Designing a minibinder against a Streptomyces DUF4352 protein

The target was a DUF4352 domain-containing protein from Streptomyces, possibly a single domain of it.

Target sequence: MPVVTSTSDLLDIPGGSADVTLVSVKTARTVSDPDTDSTATAEPGKQFVCLEFKIKNTGSTKLDTYPFSQADWIGADGEVQSAGSPLTIECEDLGQQGDLFTNLPNPGPGQFVRGTTLLLVPNTQSGRIEFSDREGVPLLYVETHPLQ

Starting binder sequence: RNYVVIELKEIPEKSKKTYELKLPGRVLKAVVAKAKGKPSALVIDEKGKEVENFKAFIADGGKQLVVQAKNTDLSDATVEVLN

Here is the predicted structure of the unmutated complex.
Amino acid sequence: MPVVTSTSDLLDIPGGSADVTLVSVKTARTVSDPDTDSTATAEPGKQFVCLEFKIKNTGSTKLDTYPFSQADWIGADGEVQSAGSPLTIECEDLGQQGDLFTNLPNPGPGQFVRGTTLLLVPNTQSGRIEFSDREGVPLLYVETHPLQ
Amino acid sequence: RNYVVIELKEIPEKSKKTYELKLPGRVLKAVVAKAKGKPSALVIDEKGKEVENFKAFIADGGKQLVVQAKNTDLSDATVEVLN
């Protein structure tokens, strides 16, 4: 999916272009950390969502991947909220390969990164995750559904 | 712990605010900018260059700035608002 991002004049970050592939989606109410034999459970009405992307830089400058590290959620009834950013679990704990985008370098021209974004979103209705650039322009959507 | 949480002050539209992060042996800056009501963040060194192994993101509905660095202990980081 081709994506074009706006220039951020405030932060001196040029806009870019990318080819984005959604590689996998994993969801769970509860995640176990195999290294500590401990568990984390999403608060009532929420679910953990891990999105694995391949982001190929199709532009001419280093690509800022910040827009893929956080998102909003839009419910089927029109409710809007920021997606949560859990700090104590990782997408590897849900079985995905790849590090969080916050831990990966920005790719140069023709390079790509394969990484994950971990979100906490409502489990009470269907909706969609909205990724936007630093100027608030929507880039892509990923559908969400309640877990049983 | 590899992150620090900073409570954000209100940032006017089309403006930015800079937070100084003091670590043992180095000083970094986290810059938060707001455009079209959406805050976003960046970590730079004292020369204004992005520090890629330090990432910043907005949490808690826009009320918090989180600065995180893999394999870096941020428990003793101190924070000062510069602007």
């Amino acid at each position: 999916m081709p994506v074009v991002t706006s220039t951020s004049d405030l932060l001196d970050i040029p806009g870019g272009s990318a080819d984005v592939t959604l590689v996998s989606v994993k969801t769970a109410r509860t995640v176990s950390d195999p290294d500590t034999d401990s568990t984390a459970t999403a608060e009532p009405g929420k679910q953990f969502v891990c999105l694995e992307f391949k982001i190929k830089n199709t532009g001419s400058t280093k690509l800022d991947t910040y827009p893929f590290s956080q998102a909003d959620w839009i419910g089927a009834d029109g409710e809007v909220q920021s997606a949560g950013s859990p700090l104590t679990i990782e997408c590897e704990d849900l079985g995905q390969q790849g590090d969080l985008f916050t831990n990966l370098p920005n790719p140069g021209p023709g390079q790509f990164v394969r990484g994950t974004t971990l979100l906490l979103v409502p489990n009470t209705q269907s909706g969609r995750i909205e990724f936007s650039d630093r100027e608030g322009v929507p880039l892509l959507y990923v559908e969400t559904h309640p877990l049983q | 712990r590899n992150y620090v949480v900073i409570e954000l002050k209100e940032i006017p539209e089309k403006s930015k605010k800079t937070y100084e992060l003091k670590l043992p042996g180095r000083v970094l800056k986290a810059v938060v900018a707001k455009a079209k009501g959406k805050p976003s963040a960046l970590v730079i060194d004292e020369k204004g260059k992005e520090v890629e192994n330090f990432k910043a993101f907005i949490a808690d509905g826009g009320k918090q700035l989180v600065v995180q660095a893999k394999n870096t202990d941020l428990s003793d980081a101190t924070v000062e608002v510069l602007n």

Every structure here was computed, and every statement about binding is inferred from those predictions rather than measured.

1. The swap Q68->R ranked better than the starting design. On strand 6 of the binder, glutamine had only grazed target T102, whereas arginine hydrogen-bonded to it, probably helped by its longer reach. Binder K55 also gained hydrogen bonds to target N106 and the L104 backbone. This mutant became the running best.

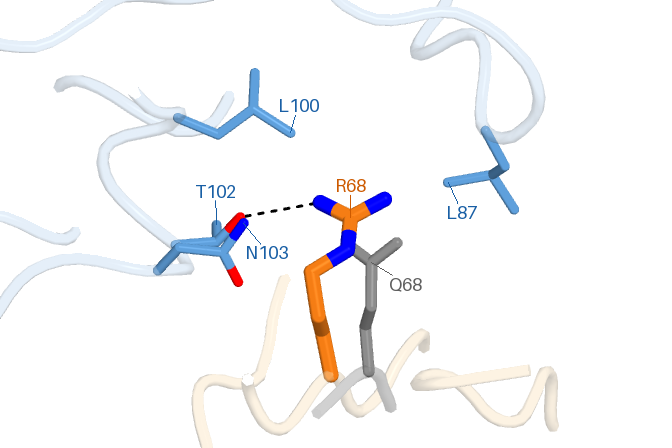
Q68->R beside target L87, L100, T102 and N103, with the old side chain gray, the new one orange and target residues blue. Each close-up shows one of several predicted models, with close polar atoms joined by dashes; only those that persist from model to model count as bonds in the text.

2. With I58->T, predicted binding was essentially unchanged. Both side chains at this strand 5 position merely brushed target Y66, Q70 and S85, so a smaller, more polar residue apparently had little to lose or gain. The running best stayed as it was.

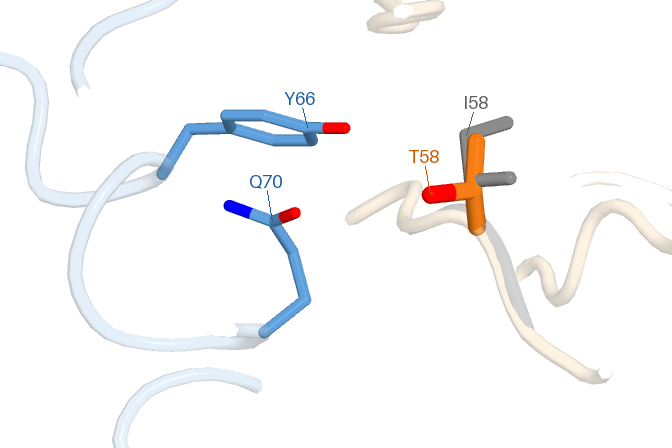
I58->T with target Y66 and Q70.

3. K55->L + F57->T, both on strand 5, ranked worse and was dropped. Leucine lay against target Y66 and T102 but could not replace the lysine's hydrogen bonds to L104 and N106. Threonine lost the phenylalanine's packing against target L87 and T102. Either loss could have been responsible.

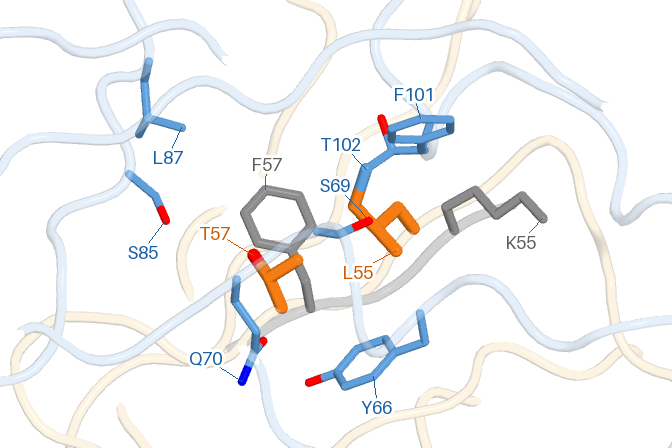
K55->L + F57->T among target Y66, S69, Q70, S85, L87, F101 and T102.

4. Predicted binding was greatly reduced by K55->E, which was discarded. Glutamate hydrogen-bonded to target T102, but the bonds to L104 and N106 disappeared, as did the salt bridge from binder E52 to target K62. Lysine can donate a hydrogen bond to a backbone carbonyl and glutamate cannot. A negative charge may also have been a poor match for this acidic target.

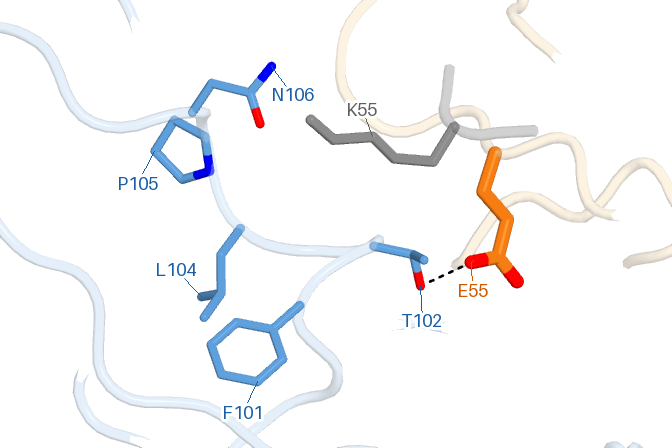
K55->E beside target F101, T102, L104, P105 and N106.

5. The mutant A35->R + E50->Q + A56->R ranked worse, leaving the running best in place. In a binder loop, R35 added a salt bridge to target E135 and contact with L10, while position 50 remained at the fringe of target N106. On strand 5, R56 paired with target D64 and met Y66, but came close to the positive R134. That repulsion, or the loss of binder R68's hydrogen bond to target T102, may have outweighed the new salt bridges.

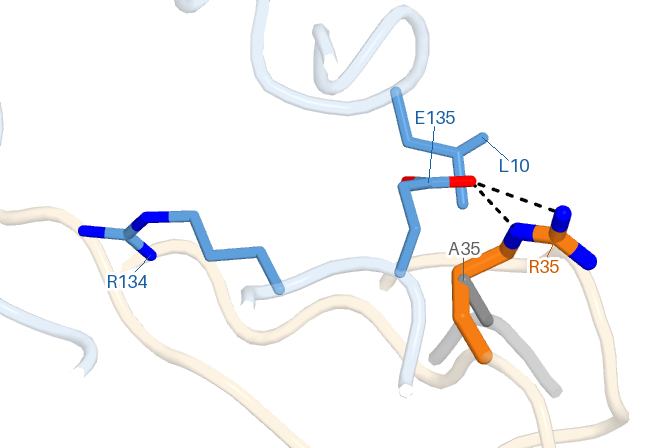
A35->R near target L10, R134 and E135.

6. K34->W + K55->Y + F57->A ranked far worse and was set aside. On strand 3, tryptophan made no more of target L10 than lysine had. Binder Y55 rested on target T102 and N103 without the lysine's hydrogen bonds, and A57 was too short to reach L87 or T102. The binder's E52 salt bridge and R68 hydrogen bond also vanished. Every replacement of K55 so far had accompanied a decline, though only glutamate was tested alone.

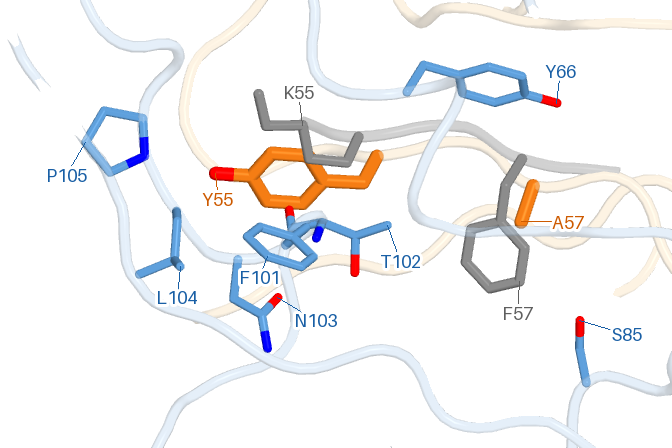
K55->Y + F57->A with target Y66, S85 and F101 through P105.

7. A35->T left the ranking about level and was not kept. Threonine sat against target E135 just as alanine had, suggesting that this loop position had room for a slightly larger side chain but gained nothing from it.

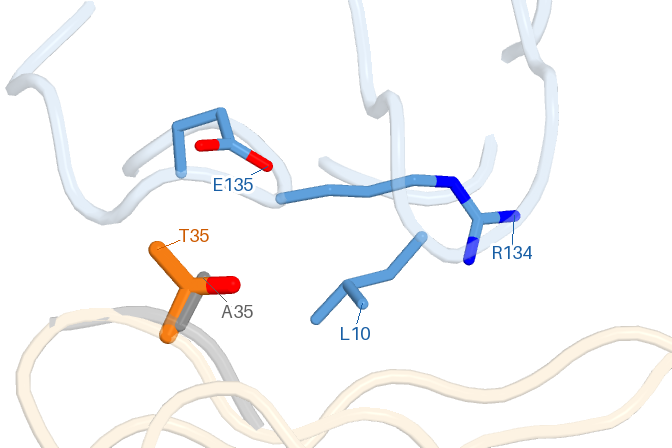
A35->T next to target L10, R134 and E135.

8. For P39->L + F57->K, predicted binding was improved. On strand 4, proline had scarcely met target Y66, whereas the backbone of L39 hydrogen-bonded to target Q70. Replacing proline frees a backbone NH and loosens the local geometry, so the benefit may not have been specific to leucine. Binder K57 lay against target S85 instead of L87 and T102. Hydrogen bonds also formed from binder A41 to target Y66, and from binder E50 and E52 to target N106. Neither swap could be credited alone, and both entered the running best.

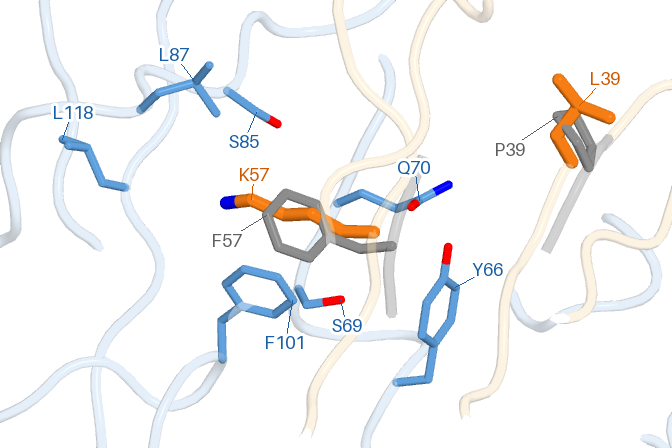
P39->L + F57->K amid target Y66, S69, Q70, S85, L87, F101 and L118.

9. L39->D + L42->F + K57->R ranked far worse and went no further. The complex could not be modelled reliably, so the new contacts were unknown. Binder L39 had bonded to target Q70, K57 had touched S85, and L42 on strand 4 had nestled against L11 and I13. Phenylalanine may have crowded that hydrophobic patch, but the other swaps could equally have been at fault.

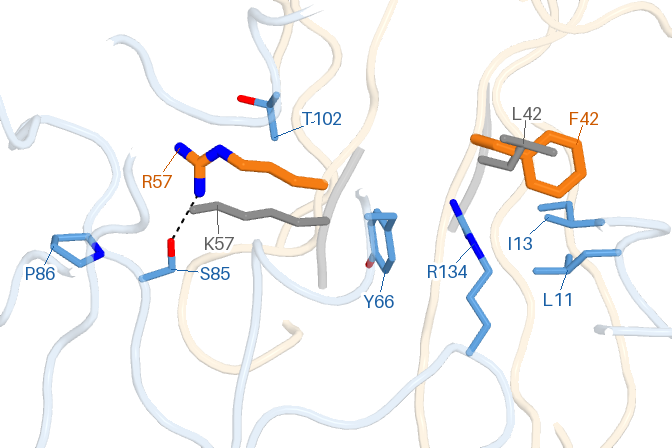
L42->F + K57->R with target L11, I13, Y66, S85, P86, T102 and R134.

10. K38->E + K70->Q sharply reduced predicted binding and was rejected. Binder K38 on strand 4 had leaned on target G136, and binder K70, in a loop, on target T102 and N103. Neither replacement held a lasting contact. The binder shifted, losing its hydrogen bonds from L39 to target Q70 and from S40 to target R134. Both swaps made the binder more negative, plausibly a disadvantage near acidic target residues such as E135 and D99.

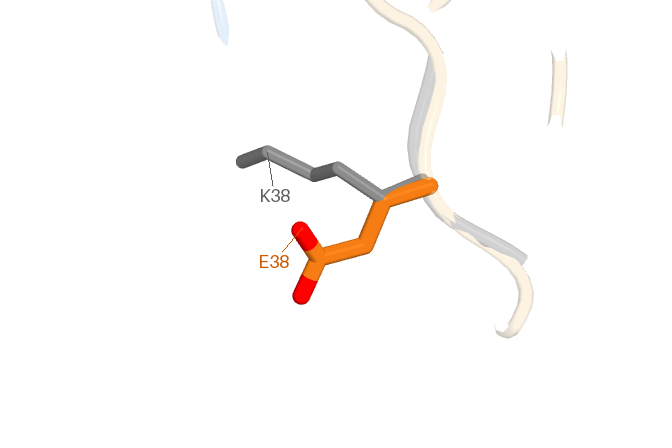
K38->E with the old binder laid onto the new pose, and no target residue near enough to be drawn.

11. The ranking was far worse for K38->R + A41->D + K57->R, so the running best stood. No trustworthy binding arrangement emerged. On strand 4, binder A41 had made backbone hydrogen bonds to target Y66 and R134, and an aspartate at such close quarters might have disrupted them. The arginines preserved charge where the lysines had met target G136 and S85. Still, K57->R was also in mutant 9 and could not be cleared of blame.

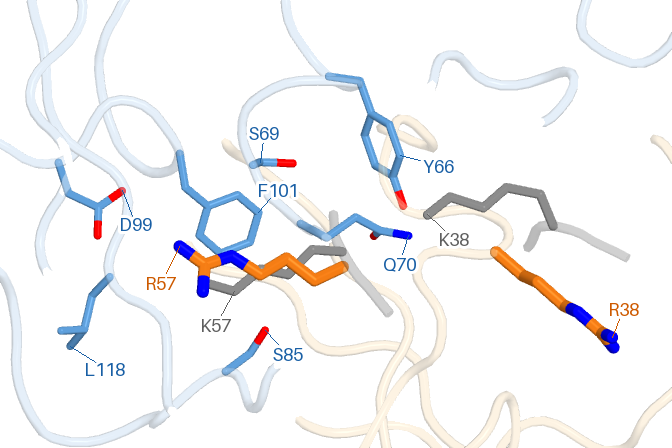
K38->R + K57->R laid onto the earlier design's pose, with target Y66, S69, Q70, S85, D99, F101 and L118.

12. N71->D made no real difference to the ranking and was not adopted. The binder's loop asparagine had no consistent partner, and aspartate only skimmed target N103. An added negative charge thus seemed tolerable at the rim of the interface.

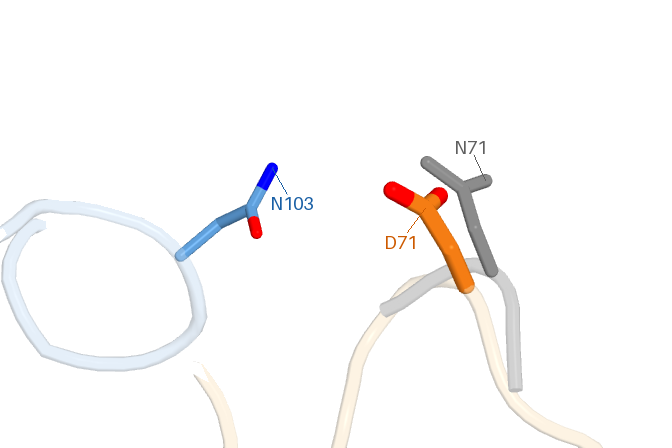
N71->D near target N103.

13. A56->I ranked worse, and alanine was retained. Isoleucine pressed against target Y66, which alanine had hardly reached, but binder E52 lost its hydrogen bond to the target N106 backbone. Together with the arginine in mutant 5, this suggested that bulk at position 56 could add local contact while unsettling other parts of the interface.

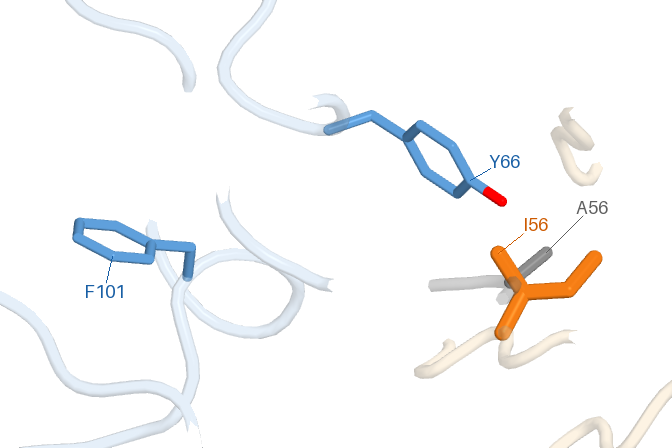
A56->I beside target Y66 and F101.

14. Predicted binding improved with K29->L + K34->N + V81->P. Binder positions 29 (strand 3) and 81 (strand 7) had no stable target contact before or after. Binder K34 had just grazed target L10, whereas N34 hydrogen-bonded to both the side chain and backbone of target E135, a task suited to a short amide. Strand 3 also appeared to reseat: binder V32 took over from V31 and A33 against target L10 and L11, and binder K16 lost its bond to the L10 backbone. N34 offered the most direct explanation, but the other swaps might have acted through the fold. All were carried into the running best.

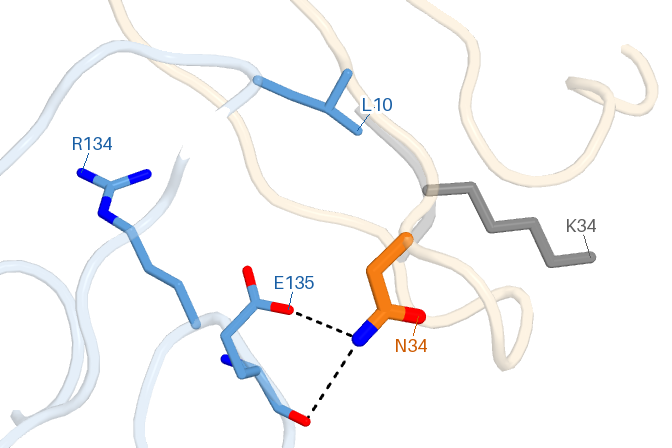
K34->N with target L10, R134 and E135, the old binder laid onto the new pose.

15. V66->A ranked worse and was not taken forward. The binder's strand 6 valine had touched both target L87 and F101, while alanine reached only L87. The lost hydrophobic contact probably mattered more than a new salt bridge from binder R68 to target E90.

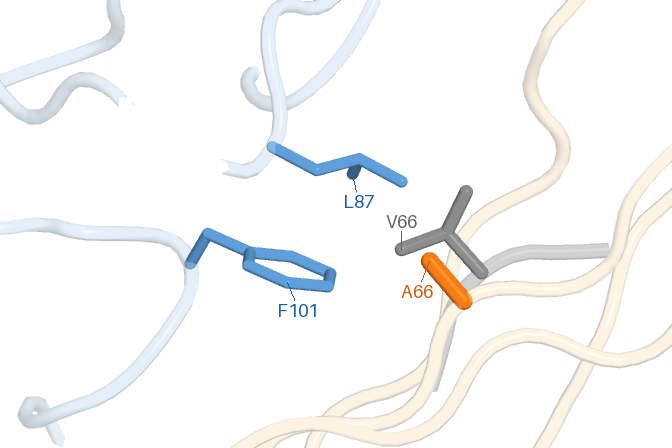
V66->A with target L87 and F101.

16. With Y3->M + E52->Q, predicted binding was reduced, and neither swap was kept. On strand 1, methionine preserved the tyrosine's contact with target L87. Binder Q52 still bonded to the target N106 backbone but, being neutral, gave up the salt bridge to target K62. Binder N34 also lost a hydrogen bond to target E135. The missing charge pair was a likely cause, although it was not tested separately.

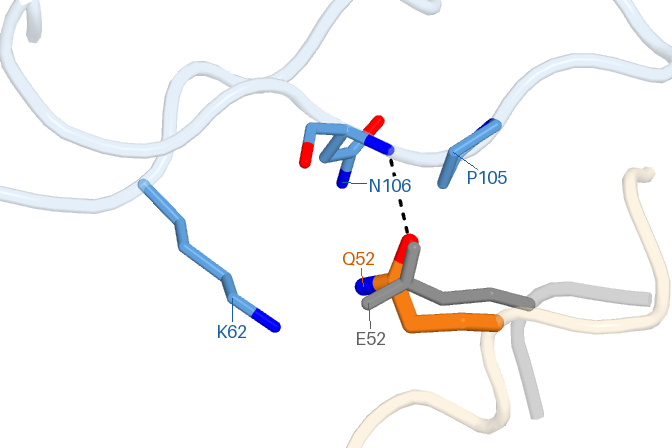
E52->Q near target K62, P105 and N106.

The best design overall was mutant 14, which ranked far better than the start and had a confidently predicted interface. It carried K29->L + K34->N + P39->L + F57->K + Q68->R + V81->P.

Final binder sequence: RNYVVIELKEIPEKSKKTYELKLPGRVLLAVVANAKGKLSALVIDEKGKEVENFKAKIADGGKQLVVRAKNTDLSDATVEPLN

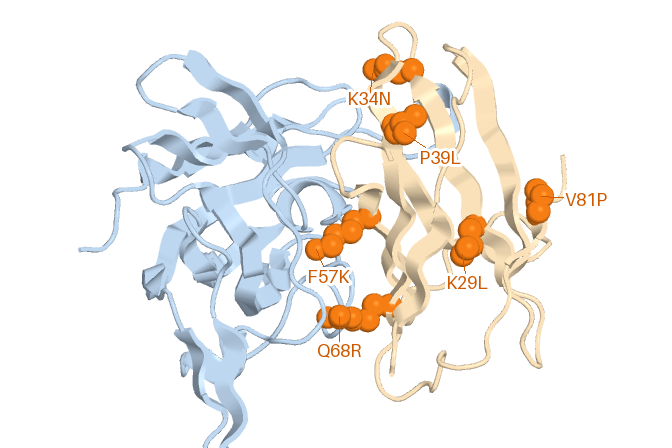
The whole final complex, with the target pale blue, the binder pale orange and the side chains that differ from the start as orange spheres.

Against this target, the predictions favored nonpolar side chains on two patches: binder V32 and L42 on target L10, L11 and I13, and binder Y3 and V66 around target L87, with V66 also reaching F101. Between them, small residues at binder 40 and 41 lay against target Y66 and R134, with A41 bonding through its backbone.

Around this core, the predictions favored an amide at binder 34 for target E135, and glutamates at binder 50 and 52 for target N106, the latter also pairing with K62. They favored lysine at binder 38, beside target R134 to G136, and long, positive side chains at binder 55, 57 and 68, which all lay against target F101 in the final model. Several of these preferences, including leucine over proline at 39, rested on combined swaps.

The clearest things to avoid were glutamate at binder 55, a bulky residue at 56 and a smaller one at 66. On less direct evidence, the predictions also disfavored acidic residues at binder 38, 39 and 41, arginine at 57, and loss of the charge at 52 or 70.